The starting design was a nanobody set against 4-hydroxybenzoyl-CoA thioesterase from Sporocytophaga, with CDR3 making most of the contacts.

Target sequence: MGIVWHGNYLKFFEDGRDAFGKEFDLDFVELYSSQGYLTPLVTANCDYKRPLRLQEKAIVETTFVPTEAAKIIFDYKIYRDTPQGRELLTTGKTIQVFLKDGELSITNPDCYQQWKEKWLYKKG

Starting nanobody: QVQLQESGGGLVQAGGSLRLSCAASGSDFSSYYMGWYRQAPGKLRELVAAIYTSNGPIYADSVKGRFTISRDNAKNTVYLQMNSLKAEDTAVYYCNAFQLRFPGRSNYWGQGTQVTVSS

The predicted pose of the binder on its target:
Amino acid sequence: MGIVWHGNYLKFFEDGRDAFGKEFDLDFVELYSSQGYLTPLVTANCDYKRPLRLQEKAIVETTFVPTEAAKIIFDYKIYRDTPQGRELLTTGKTIQVFLKDGELSITNPDCYQQWKEKWLYKKG
Amino acid sequence: QVQLQESGGGLVQAGGSLRLSCAASGSDFSSYYMGWYRQAPGKLRELVAAIYTSNGPIYADSVKGRFTISRDNAKNTVYLQMNSLKAEDTAVYYCNAFQLRFPGRSNYWGQGTQVTVSS
């Protein structure tokens, strides 16, 4: 049975974050280069409801979860489309934090704060 | 898909109060940034209030101190308590559910409820 190895789903989440970042102008490379922040993952959870087969195409739905904490939280849903409708295969969550000079930041970087202001309630 | 249904609008005298409700259908209500917008005749739709958590509501300057937004995640409902109403508050009020999500739809709107404040 050609089933996708479960470690590949973390890679799917990364692909989802990259696509999200392109859509909503959240550029982690710019955050590092302009303000010196790294954004490592500290949590990655995955709930495998149904397997994905190797030849199947999947849709990775990536949702930003707002928080006041200095964290970047994403929820994920992975679907496949079938003739009978969209089928949920996997759910997940990742949490990133901000490191600067090797230390955890407890405040939001200015770029991130400006991004949240623009997209969370000035959206128009 | 999310569907939103506003209620609680109506005619009220200046200085009076109204409470708007917006019932949301669908899962994941707690993950949405919920808001009330309004549109008066001849004007663009404007943000009135928005809320994600109880500790972080935002308000337009014109309604601060008079309006309170709140949410009940167990009932999938967001509320707007409107006190000390003025004629300038007359508008159609729209409930909004917003999620930064890709791919997929980021915004859902209700059909609106009319609030009319008589002087």

Numbering runs sequentially along each chain, without an antibody scheme. All structures and binding changes here were computed, and none was confirmed by measurement.

The binder's CDR3 lay along a target strand, with backbone hydrogen bonds from L100 to the target's F64 and from F102 to T62. The binder's L100 sat among the target's F20, F24, F64, W115, W119 and L120, while its D28 and R101 formed salt bridges with K77 and E61, respectively. Each step edited the best design so far, the incumbent.

The first step was N55->G + F98->I + F102->Y, and predicted binding improved. In CDR3, Y102 kept the phenylalanine's contacts with the target's A19, F20, E23 and T62, while the smaller I98 held L120 but let go of K123. In CDR2, G55 gave up a marginal touch on the target's E68, and nearby Y52 gained T67 and E68. The binder's R101 lost its salt bridge. No single edit could be credited, and all three were carried forward.

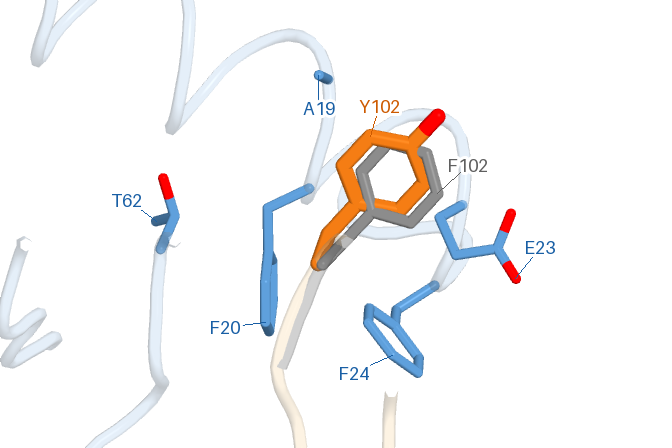
F102->Y beside the target's A19, F20, E23, F24 and T62, with the old side chain gray, the new one orange and target residues blue. Throughout, dashed lines are the polar contacts of just the one model drawn; the text follows the consensus of the predictions, so the two can differ.

Next came R101->H, which, per the model, probably impaired recognition severely. Arginine had lain against the target's E61 and T63. Histidine instead hydrogen-bonded to E14 in a shifted pose, and the binder lost its contacts with E61, L120 through I98, and Y121 through L47. The long arginine side chain may have helped keep CDR3 in register. The edit was dropped.

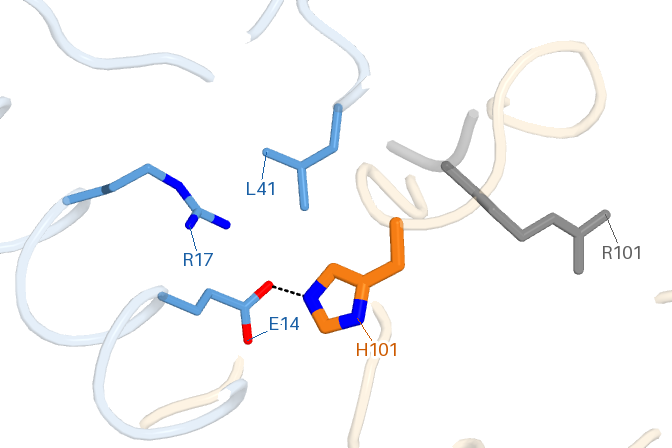
R101->H with the target's E14, R17 and L41, the old binder laid onto the new pose.

The S54->D variant's affinity was estimated to be far higher than the incumbent's. This CDR2 serine had only grazed the target's T67. Aspartate rested against T67 and E68 and hydrogen-bonded to the backbone of E68 and A69, while the binder's T53 gained a backbone hydrogen bond to P66. A short carboxylate is well suited to accepting bonds from a loop's exposed amides, which probably explains why an acid did well beside a glutamate. D54 was kept.

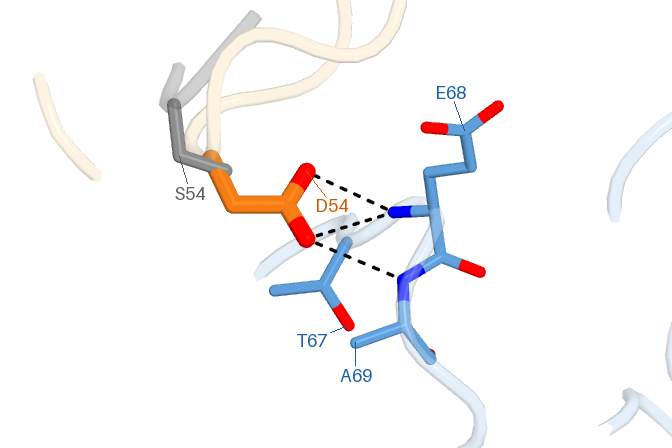
S54->D beside the target's T67, E68 and A69.

Under Y52->L + N96->I + R105->L, predicted affinity fell steeply. The variant could not be placed reliably on the target. The binder's Y52 had spanned the target's P66, T67, E68 and L120, its R105 had leaned on F24, and its N96 had made no lasting contact. Losing the broad ring was a plausible cause, but the edits were not separated, and none was kept.

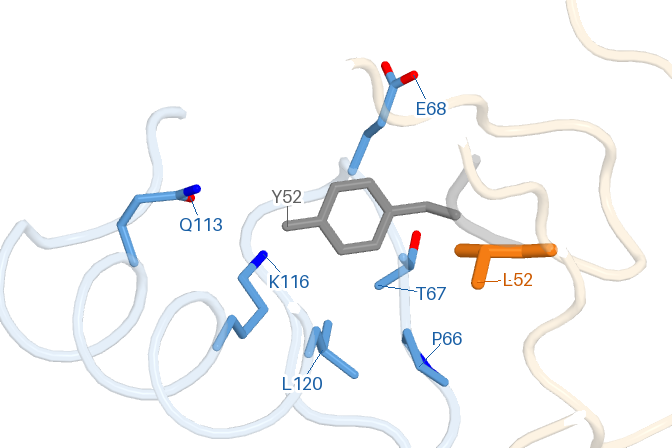
Y52->L with the target's P66, T67, E68, Q113, K116 and L120.

With Y52->F, the prediction was that the nanobody bound about the same. Phenylalanine covered the target's P66, T67, E68 and L120 just as tyrosine had, suggesting that the hydroxyl contributed little. The incumbent retained Y52.

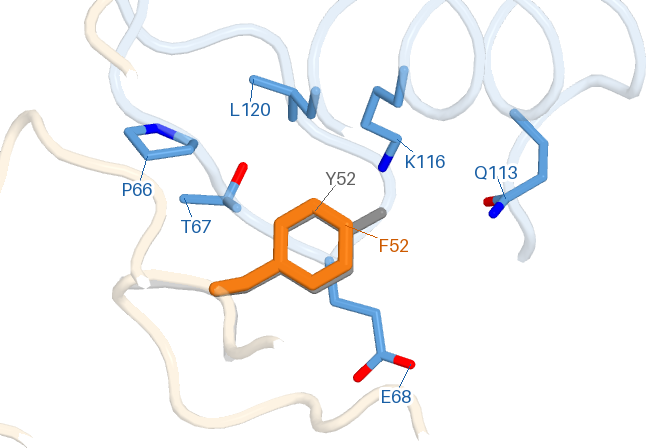
Y52->F with the target's P66, T67, E68, Q113, K116 and L120.

Against the incumbent, Y32->R + G56->H + L100->I was predicted to bind worse. I100 kept the backbone bond to the target's F64 and most of the hydrophobic pocket, but no longer reached W115. In CDR1, R32 lost a faint contact with P66, and in CDR2, H56 settled against E68. Isoleucine branches closer to the backbone than leucine and may have filled the pocket less well, though the other edits could have contributed. The set was discarded.

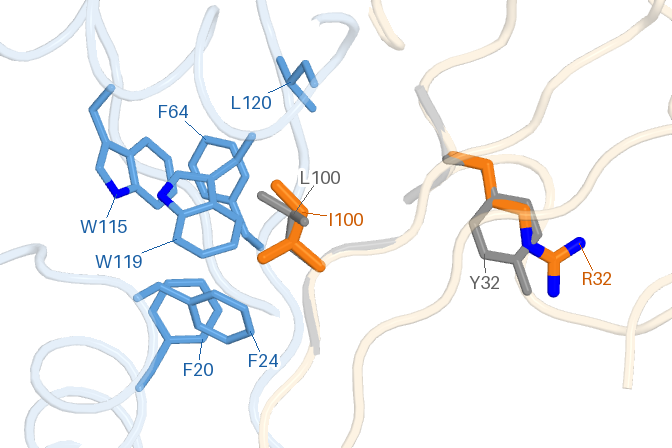
L100->I and Y32->R, with the target's F20, F24, F64, W115, W119 and L120.

Computed binding with D54->L + I58->F + L100->R worsened greatly. No dependable pose emerged. Leucine could not make D54's side-chain hydrogen bonds, arginine brought a charge to a position surrounded by hydrophobic target residues, and phenylalanine added bulk where I58 had met the target's Y121. Either of the first two liabilities might have sufficed. The incumbent stood.

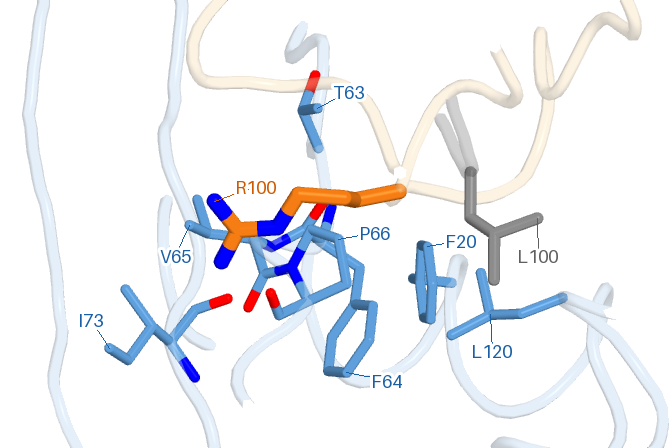
L100->R with the target's F20, T63, F64, V65, P66, I73 and L120, the variant laid onto the earlier design's pose.

Per the model, Y33->F + Y102->V probably enhanced recognition. In CDR1, F33 kept the target's P66 and L120 and added Y121. V102 preserved the backbone bond to T62 and the contacts with A19, F20 and E23, and added F24, so a ring was evidently unnecessary there. The binder's Y52 also reached K116. Both edits removed a hydroxyl, perhaps suiting these largely nonpolar surfaces, and the pair was carried forward together.

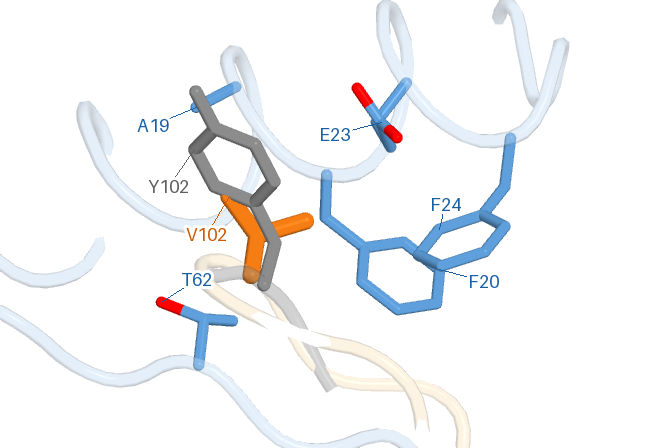
Y102->V beside the target's A19, F20, E23, F24 and T62.

The I58->L variant's estimated affinity was close to the incumbent's. Both isomers lay against the target's Y121, so this CDR2 site seemed indifferent to where the side chain branched. I58 stayed.

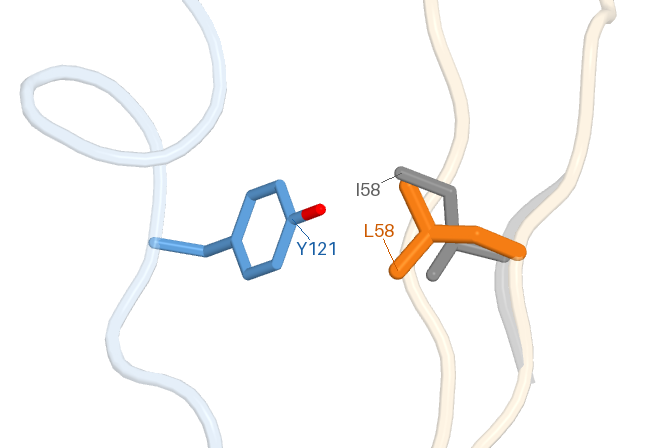
I58->L beside the target's Y121.

Under F33->M, predicted affinity hardly moved. Methionine reached the same target residues, P66, L120 and Y121, suggesting that a flexible hydrophobic chain could stand in for the ring. Nearby contacts rearranged, with the binder's Y52 gaining L120 as I98 lost it. F33 remained.

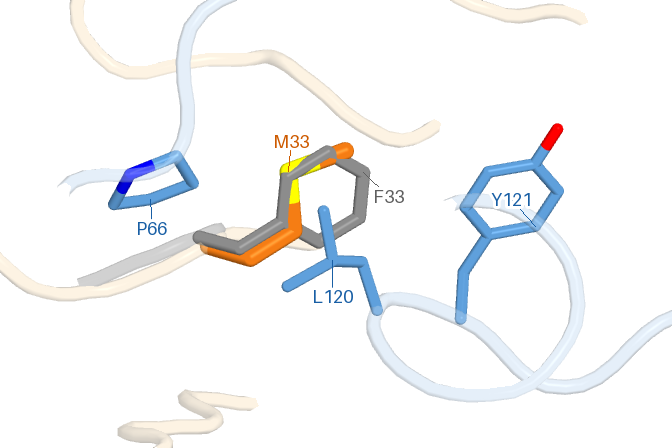
F33->M beside the target's P66, L120 and Y121.

Then came S31->F + F33->Y + T53->E, and the variant was expected to bind far worse. Neither F31 nor E53 found a stable partner, and Y33 lost the target's P66. The backbone bond from position 53 to P66 disappeared, as did D54's bond to E68; new contacts from the binder's Y32 did not compensate. Since Y33 had been tolerated earlier, a disturbed grip of CDR2 on the target loop seemed the likelier explanation. All three edits were dropped.

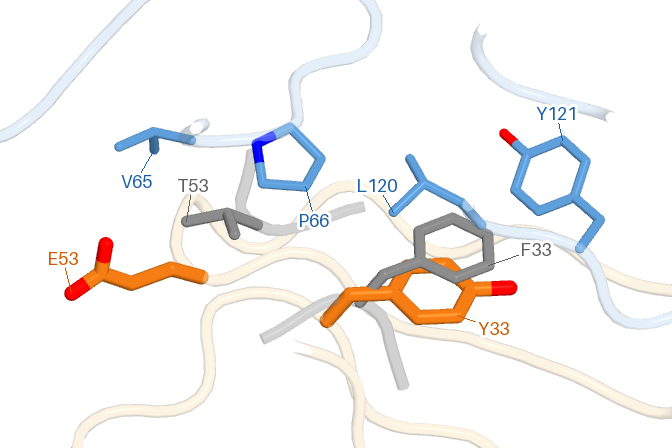
F33->Y and T53->E, with the target's V65, P66, L120 and Y121.

Relative to the incumbent, Y52->R + D54->E was predicted to bind much worse. Its placement on the target was uncertain. Arginine replaced a ring that had touched the target's P66, T67, E68 and K116, possibly bringing like charges together at K116. Glutamate kept D54's charge but may have been too long for the same backbone bonds. Neither was retained.

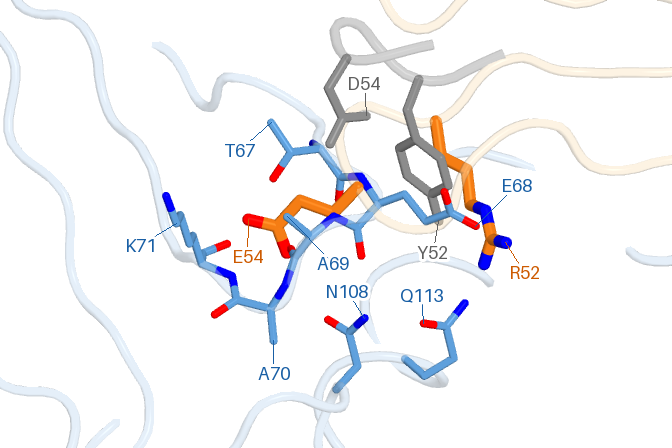
Y52->R and D54->E with the target's T67, E68, A69, A70, K71, N108 and Q113, the variant laid onto the earlier design's pose.

Modelled binding with Y52->K + R101->Q deteriorated sharply. Again no convincing complex formed. Lysine removed the flat surface facing the target's P66 loop, and glutamine shortened and neutralized the side chain lying along E61 and T63. The blame could not be divided, and the incumbent was unchanged.

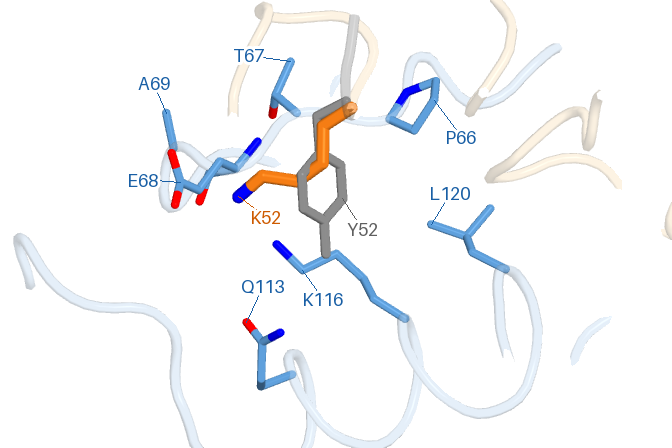
Y52->K with the target's P66, T67, E68, A69, Q113, K116 and L120, the variant laid onto the earlier design's pose.

According to the model, I98->V probably left recognition intact. Valine still touched the target's L120, so isoleucine's extra carbon apparently added little. I98 stayed.

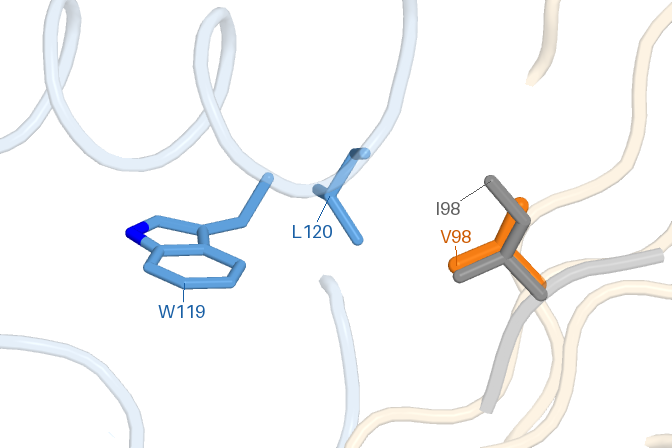
I98->V with the target's W119 and L120.

The P103->R variant's affinity was estimated to be near the incumbent's. This CDR3 position traded contact with the target's E61 for a backbone-mediated hydrogen bond to E23. The binder's R101 gained a hydrogen bond to T63, but L100 lost W119 and V102 lost E23. Gains and losses seemingly cancelled, and P103 was retained.

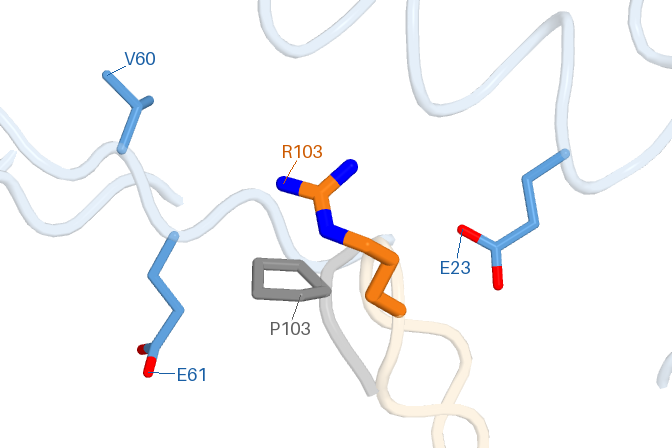
P103->R with the target's E23, V60 and E61.

The best design overall therefore carried Y33->F + S54->D + N55->G + F98->I + F102->V. It had a confidently modelled interface and was predicted to bind far better than the start.

Final nanobody: QVQLQESGGGLVQAGGSLRLSCAASGSDFSSYFMGWYRQAPGKLRELVAAIYTDGGPIYADSVKGRFTISRDNAKNTVYLQMNSLKAEDTAVYYCNAIQLRVPGRSNYWGQGTQVTVSS

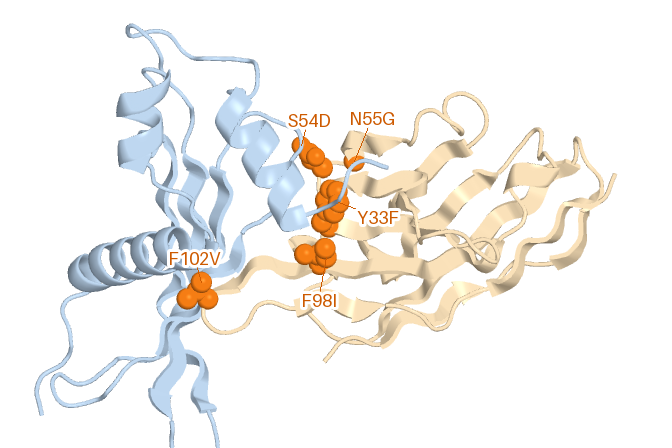
The final complex, with the target pale blue, the binder pale orange and side chains that differ from the start as orange spheres.

For this target, the predictions favored a binder with two anchors. One was CDR3, paired by its backbone with the target's T62 and F64, with leucine at 100 in the aromatic pocket, arginine at 101 along the strand, and valine sufficing at 102. The other was CDR2 on the target loop from P66 to A69, with an aromatic ring at 52, T53 bonded to the backbone, and aspartate at 54, the clearest single gain. Around the target's L120 and Y121, binder positions 33, 58 and 98 accepted more than one hydrophobic side chain.

The predictions argued against histidine at 101. More tentatively, because these edits came in groups, they disfavored a nonaromatic residue at 52, glutamate at 53, a longer or nonpolar side chain at 54, and charge or beta-branching at 100.